Substitutions in a minibinder against pyridoxamine 5'-phosphate oxidase

The starting design is a 64-residue, three-helix minibinder that sits against pyridoxamine 5'-phosphate oxidase from Streptosporangiales, mainly through its first helix.

Target sequence: MPLDSSGLKVLTREECLRLLSSAAIGRIVFTDRALPAVQPVNFCLDGDSIVIRTAAGSKLAAATRQAVVAFEADEFDRETRTGWSVTAVGHARAVQDPDEVARLSGLPLRPWAPGSRDHYVVVQTEQVSGRMIPGRPARDRHLVREGRSSADRSLLRQER

Starting design: SEEEEKLYEAKSQLKRIIAKYQMRYTDYDKEFDKLFKEAMKIKSPEEFEKVKKKVKKLIDKVEQ

Predicted starting complex, target first:
Amino acid sequence: MPLDSSGLKVLTREECLRLLSSAAIGRIVFTDRALPAVQPVNFCLDGDSIVIRTAAGSKLAAATRQAVVAFEADEFDRETRTGWSVTAVGHARAVQDPDEVARLSGLPLRPWAPGSRDHYVVVQTEQVSGRMIPGRPARDRHLVREGRSSADRSLLRQER
Amino acid sequence: SEEEEKLYEAKSQLKRIIAKYQMRYTDYDKEFDKLFKEAMKIKSPEEFEKVKKKVKKLIDKVEQ
């Protein structure tokens, strides 16, 4: 496991994309009137592409037409001090082809607010990088109290 | 469909848990990586339950 000089695991592209596939919320970073803008968004992956559902005429849709943007997602556990962060950089496009819109509408993306949300922004993952904060080896953790989140225990019992 | 959305969300949550424990228990990196790849291939509730049981078993092992 390659580590950088700070002890963080350097993630491969495959590892980055797999971690992105486990997340549902990220941040798109774009230029709005020559200033940086950061917007939280729901997303999912379609192959190697990041897909965001948005409203027609939204500032996001307008600002991301054929622009290079960044996208970031992360997950951190404050108790164990482990986590990951993945950043993708690539061109964003608003989807205009009706056949592509129809296909993307099958993705499990929930609209932000009521109303028509039939516009999609796709971000290409042309450059991807990520880091992970590894935990201590399991053997060393025997003497440290560790918590389990309610959500983790609930899913693993999976009785629903 | 609603059922497909529920499976997708459950798969996503399972993958998130696998990644979380993989980061905590680095000595078991390969074992968790294998389960993550299995989780990506889940296409039915039956397959989900099989992978979930494997994940639970590995987590129980590493926590002992």
């Amino acid at each position: 496991m390659p580590l950088d000089s700070s002890g963080l695991k350097v993630l491969t592209r495959e590892e980055c994309l797999r971690l992105l596939s486990s997340a549902a919320i990220g941040r798109i970073v774009f230029t709005d009137r020559a200033l940086p803008a950061v917007q939280p968004v729901n997303f999912c992956l379609d192959g190697d592409s990041i897909v965001i559902r948005t409203a027609a005429g939204s500032k996001l849709a307008a600002a991301t037409r054929q622009a290079v943007v960044a996208f970031e997602a992360d997950e951190f556990d404050r108790e164990t001090r482990t986590g990951w962060s993945v950043t993708a950089v690539g061109h964003a496009r608003a989807v205009q082809d009706p056949d592509e819109v129809a296909r993307l509408s099958g993705l499990p993306l929930r609209p932000w607010a009521p109303g028509s949300r039939d516009h999609y922004v796709v971000v290409q993952t042309e450059q991807v990088s990520g880091r992970m904060i590894p935990g201590r080896p399991a053997r060393d953790r025997h003497l440290v109290r560790e918590g389990r989140s309610s959500a983790d225990r609930s899913l693993l019992r999976q009785e629903r | 469909s609603e059922e497909e959305e529920k499976l997708y969300e459950a798969k996503s949550q399972l993958k998130r848990i696998i990644a979380k424990y993989q980061m905590r228990y680095t000595d078991y990196d390969k074992e968790f990586d294998k389960l993550f790849k299995e989780a990506m291939k889940i296409k039915s509730p039956e397959e989900f339950e099989k992978v979930k049981k494997k994940v639970k078993k590995l987590i129980d092992k590493v926590e002992q």

On helix 1, binder S12 and K15 hydrogen bond to the target helix that carries S21 and S22. Binder R16 and K20 pair with target E75 and D77, and binder M23 lies against target G83, W84 and M132. Helix 2 gathers around target R18, while helix 3 reaches R148, L156 and Q158 near the target's C-terminus. Nothing here is measured: the structures are computed, and every binding outcome is predicted from them.

1. D33F lowers predicted affinity relative to the starting design. Binder D33, on helix 2, forms a salt bridge with target R18, and with phenylalanine there the binder cannot be placed reliably. Losing a negative charge beside that arginine is a plausible cause, especially as the positive binder K37 is also close to it.

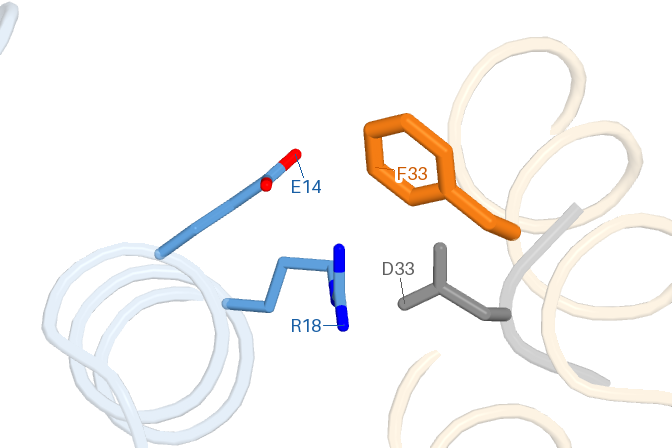
D33F beside target E14 and R18, with the old side chain in gray, the new one in orange and target residues in blue. Only one of the repeated predictions is pictured each time, with dashes for its possible hydrogen bonds; the discussion ignores those that don't recur across predictions.

2. F48L leaves predicted affinity about where it was. Binder F48, on helix 3, only grazes target L155, and leucine makes no lasting contact with the target. A smaller hydrophobic residue seems to serve equally well, and the starting design remains the current lead.

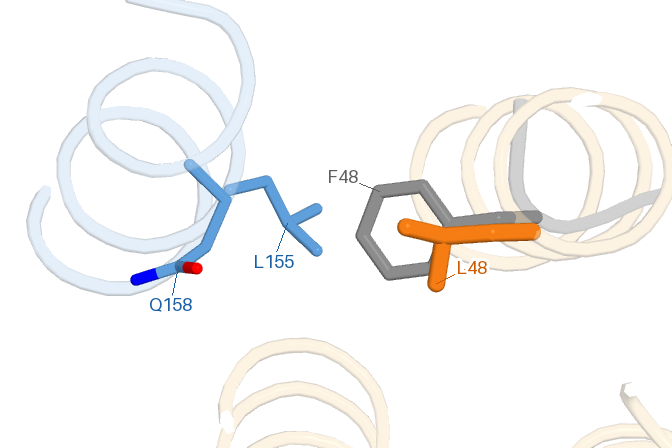
F48L with target L155 and Q158.

3. With K52R, predicted affinity holds level. Binder K52, on helix 3, rests against target L156 and Q158; arginine stays against Q158 and hydrogen bonds to the L156 backbone. Contacts also appear elsewhere, including a salt bridge from binder R24 to target D77, but they bring no net benefit and the substitution is not kept.

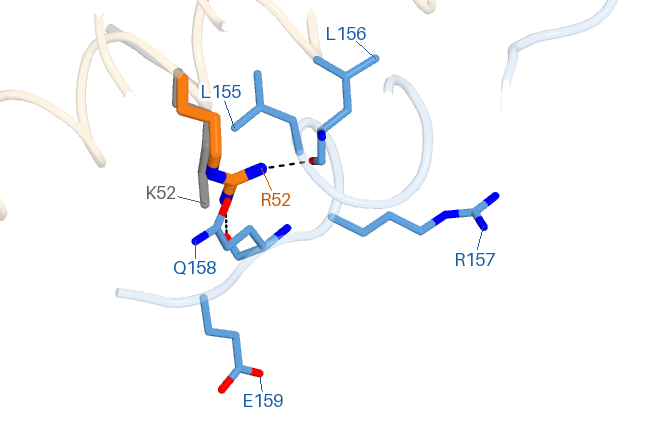
K52R with the target stretch from L155 to E159.

4. Y8K makes predicted affinity fall. Binder Y8, early in helix 1, leans on target loop residue P108, whereas the lysine variant has no dependable binding mode. Aromatic rings often sit well against proline, so the starting design may rely on this contact to hold its position.

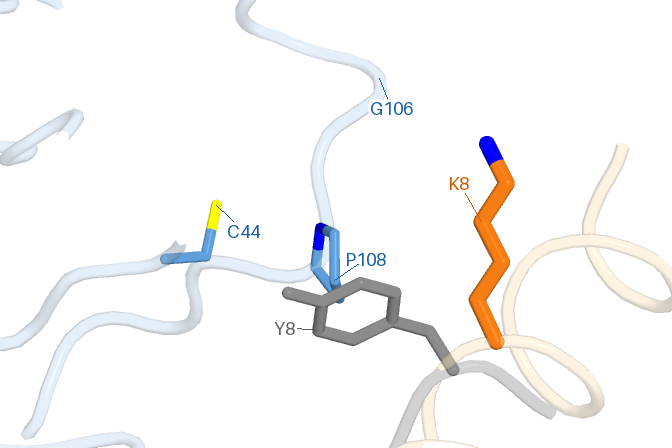
Y8K with target C44, G106 and P108.

5. For R24Y, predicted affinity drops. Binder R24 ends helix 1 and touches target T80, and the tyrosine variant's placement is too uncertain for its contacts to be read. A bulky, rigid ring may fit poorly beside this target loop, where a flexible arginine can adjust.

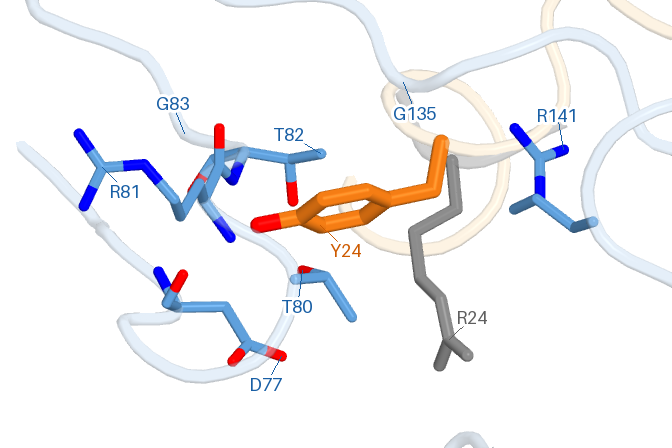
R24Y laid onto the earlier design's pose, with target residues including D77, T80, T82 and G135.

6. S12I raises predicted affinity. Binder S12, on helix 1, hydrogen bonds to the backbone of target S22, and isoleucine gives up that bond to pack against the same residue. Covering this spot with a nonpolar side chain is probably worth more than a hydrogen bond that water could also supply. This variant becomes the current lead, and I12 is carried forward.

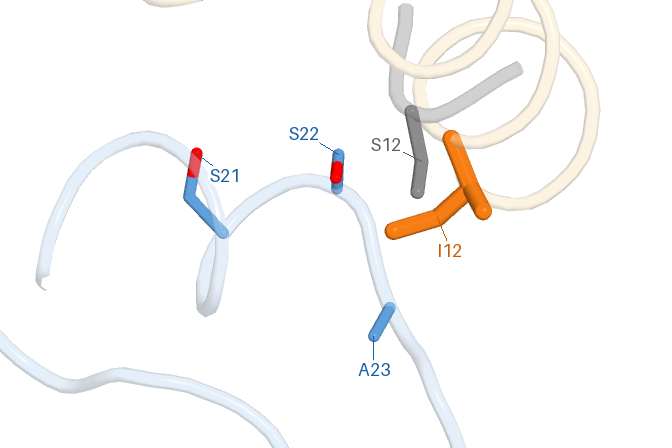
S12I with target S21, S22 and A23.

7. R24T produces no clear change in predicted affinity. In the current lead, binder R24 lies against target T80 and makes a backbone hydrogen bond to target R141. Threonine only brushes target T80, T82, G135 and R136. The long, charged side chain appears dispensable here, which fits the idea that tyrosine's difficulty is its shape. R24 stays.

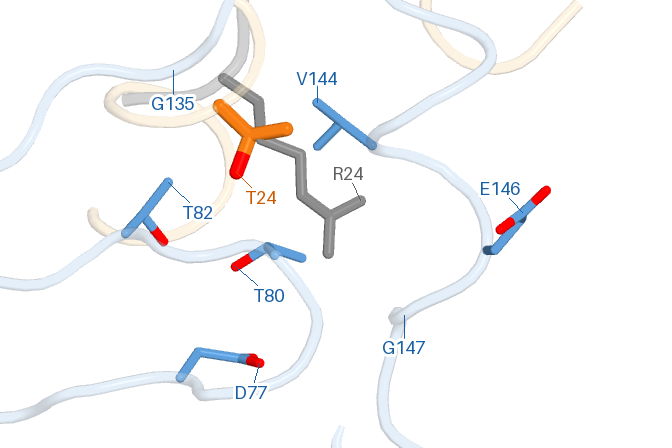
R24T with target residues including D77, T80, T82 and G135.

8. Predicted affinity falls with F36I. Binder F36, on helix 2, spans target R18 and S22, but isoleucine reaches only R18. The shorter, branched side chain seems to cover the target helix less well. Binder D29 also ends up near target E15, a meeting of like charges that may add to the cost.

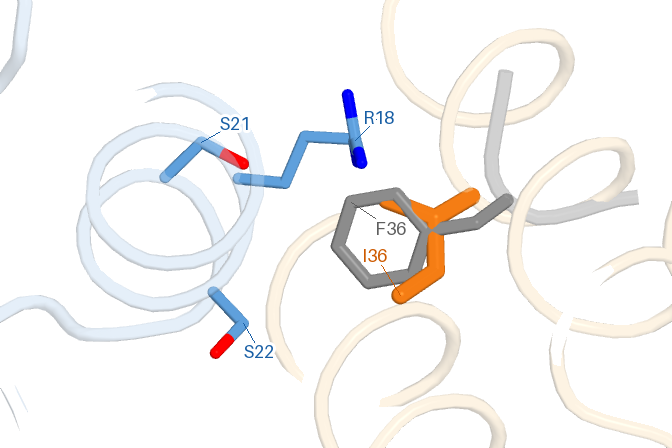
F36I with target R18, S21 and S22.

9. Q13V reduces predicted affinity. Binder Q13, on helix 1, has a glancing contact with target L155 that valine does not maintain, and the current lead's salt bridge from binder D60 to target R148 disappears. These changes do not clearly explain the result; valine's low preference for helices may contribute.

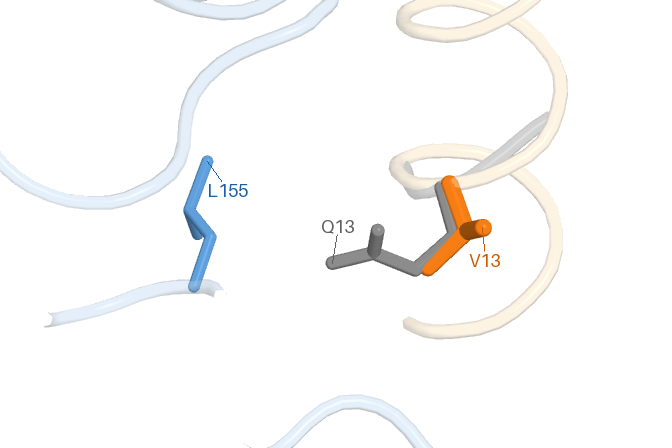
Q13V with target L155.

10. K15I sends predicted affinity sharply down. Binder K15, on helix 1, hydrogen bonds to the backbone of target S21 and lies along target S22, while the variant finds no convincing position on the target. An isoleucine side chain cannot donate that bond, so lysine's reach and polar tip probably matter. What helps at binder position 12 does not transfer one helical turn along.

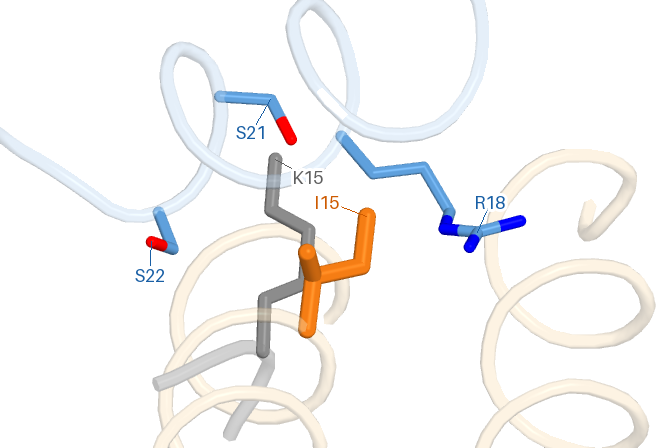
K15I with target R18, S21 and S22.

11. After K53A, predicted affinity is essentially unchanged. Neither lysine nor alanine at this helix 3 position keeps in contact with the target. The salt bridge between binder D60 and target R148 is lost without evident cost, and the current lead stays as it is.

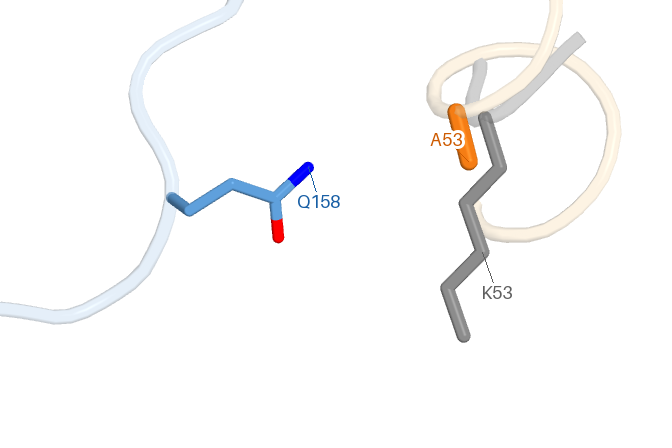
K53A with target Q158.

12. D60E neither raises nor lowers predicted affinity appreciably. Binder D60, on helix 3, pairs with target R148, whereas the longer glutamate keeps the charge but has no regular partner. R24T and K53A also lose this bridge without penalty, so it appears to contribute little. The substitution is not carried forward.

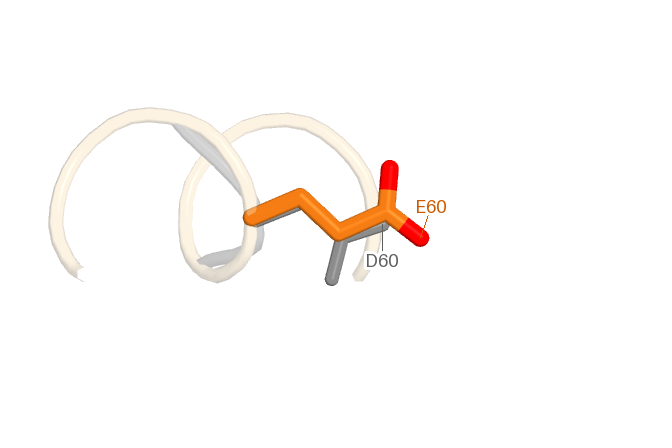
D60E, with the old binder laid onto the new pose and no target residue near enough to draw.

13. With M40Y, predicted affinity declines. Binder M40, on helix 2, packs against target R18, and tyrosine holds no stable contact in its place. Flexible methionine can presumably mold itself to the arginine's long side chain in a way that a rigid ring at this position cannot.

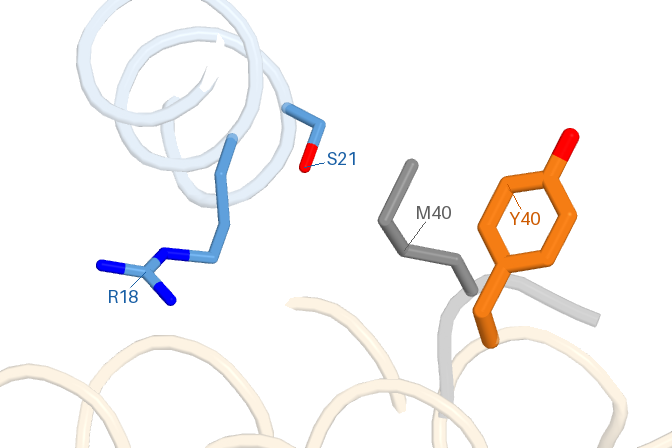
M40Y with target R18 and S21.

14. R16T causes a large fall in predicted affinity. Binder R16, on helix 1, only skims target S22 and E75 in the current lead, although it forms a salt bridge with E75 in the starting design. The threonine variant cannot be positioned with confidence. Such light contacts do not account for the size of the loss, which may reflect both the missing charge near an acidic target strand and threonine's poorer fit in a helix.

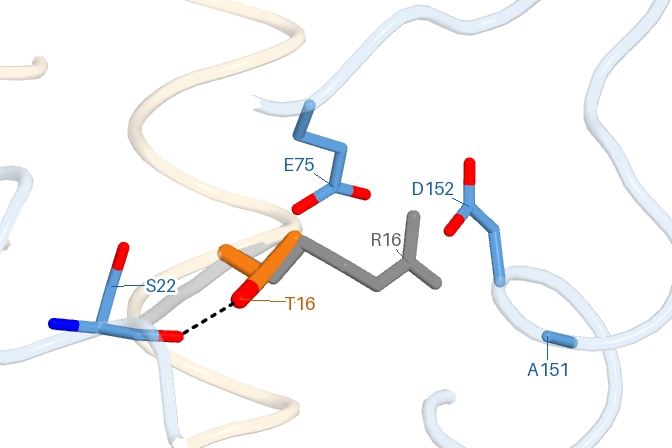
R16T with target S22, E75, A151 and D152.

15. Predicted affinity stays about the same with A10Y. Binder A10, on helix 1, is at the edge of contact with target L155, and so is the much larger tyrosine. A hydrogen bond appears between binder Y21 and target R148, to no clear advantage. The position seems to have room to spare, and A10 is retained.

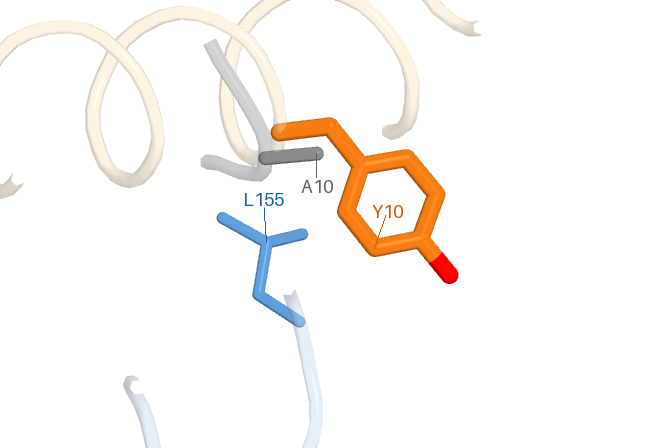
A10Y with target L155.

16. F48R lowers predicted affinity steeply. Binder F48 has only marginal contact with target L155, yet the arginine variant lacks a reliable bound arrangement. Since leucine is tolerated here in the starting design, a reasonable inference is that this position supports the binder's own hydrophobic packing, which a charge would disturb.

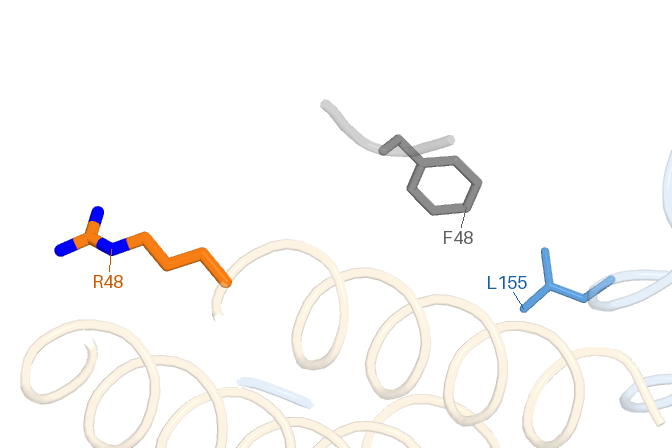
F48R laid onto the earlier design's pose, with target L155.

17. Y8K, now made alongside I12, leaves predicted affinity steady. Like the tyrosine it replaces, binder K8 rests on target P108, and it adds a hydrogen bond to the backbone of target G106. Binder R24 and Y25 also gain contacts. The same substitution is harmful in the starting design, so I12 may anchor helix 1 well enough to make the ring unnecessary. The current lead keeps Y8.

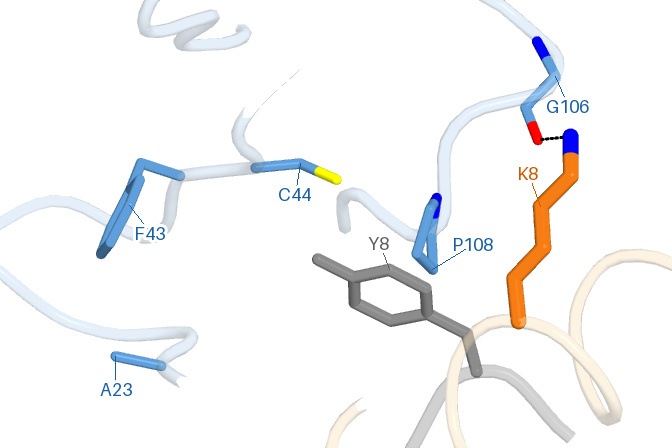
Y8K with target A23, F43, C44, G106 and P108.

18. M23H brings a large rise in predicted affinity. Binder M23, near the end of helix 1, sits against target G83, W84 and M132. Histidine keeps W84 and M132, exchanges G83 for target L19, and preserves the backbone hydrogen bond with target G135. Next door, binder R24 gains a salt bridge with target D77 and a backbone hydrogen bond with target R136, while binder Y25 meets target A138. Those neighboring gains also accompany Y8K in variant 17 without benefit, so the fit of the compact ring between the target's helix and strands is the likelier cause. This variant becomes the current lead.

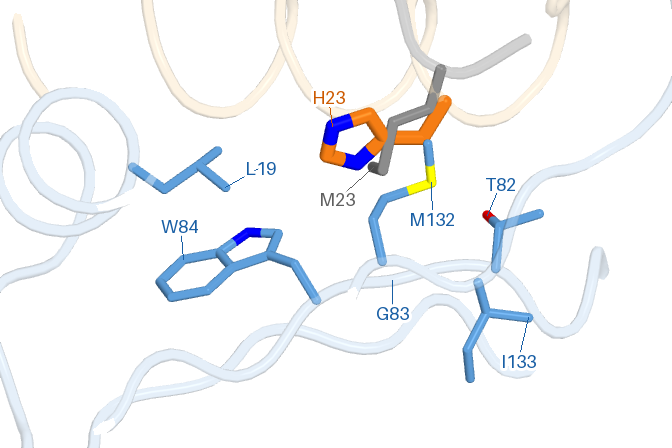
M23H with target L19, T82, G83, W84, M132 and I133.

The best design overall is S12I/M23H, with a confidently modeled interface and predicted affinity far above that of the starting design.

Final design: SEEEEKLYEAKIQLKRIIAKYQHRYTDYDKEFDKLFKEAMKIKSPEEFEKVKKKVKKLIDKVEQ

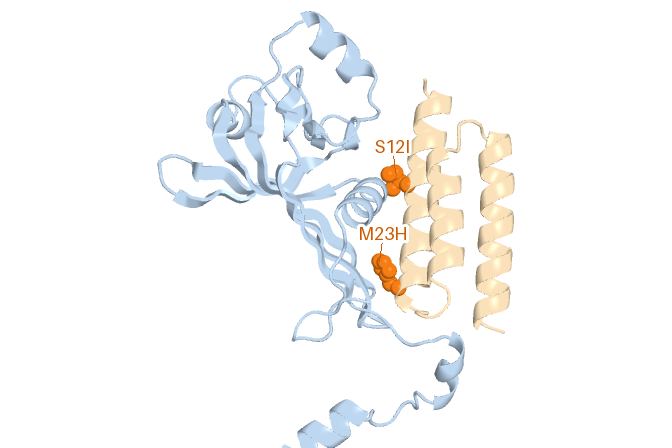
The whole final complex, with the target in pale blue, the binder in pale orange and the side chains changed by S12I/M23H as orange spheres.

The predictions favor a binder that engages this target chiefly through helix 1. They prefer nonpolar isoleucine at binder position 12 against target S22, lysine at 15 to hydrogen bond with target S21, arginine at 16 facing target E75, and compact histidine at 23 among target L19, W84 and M132. In the final model, the backbones of binder H23, R24 and T26 also bond to the target loop at G135 and R136, and binder D27 pairs with target R139, though positions 26 and 27 are untested. On helix 2, the favored partners for target R18 are an acidic residue at 33, an aromatic ring at 36 and a flexible hydrophobic chain at 40.

The predictions argue against shorter, branched replacements at binder positions 13, 15, 16 and 36, against large rings at 24, 33 and 40, and against arginine at 48, where a hydrophobic residue is preferred. Tyrosine is the safer choice at 8, since lysine is tolerated only alongside I12. Extra hydrogen bonds and salt bridges to the target's C-terminal stretch bring little predicted benefit; the gains come from side chains that fit closely against the target helix from R18 to S22 and the strands beside it.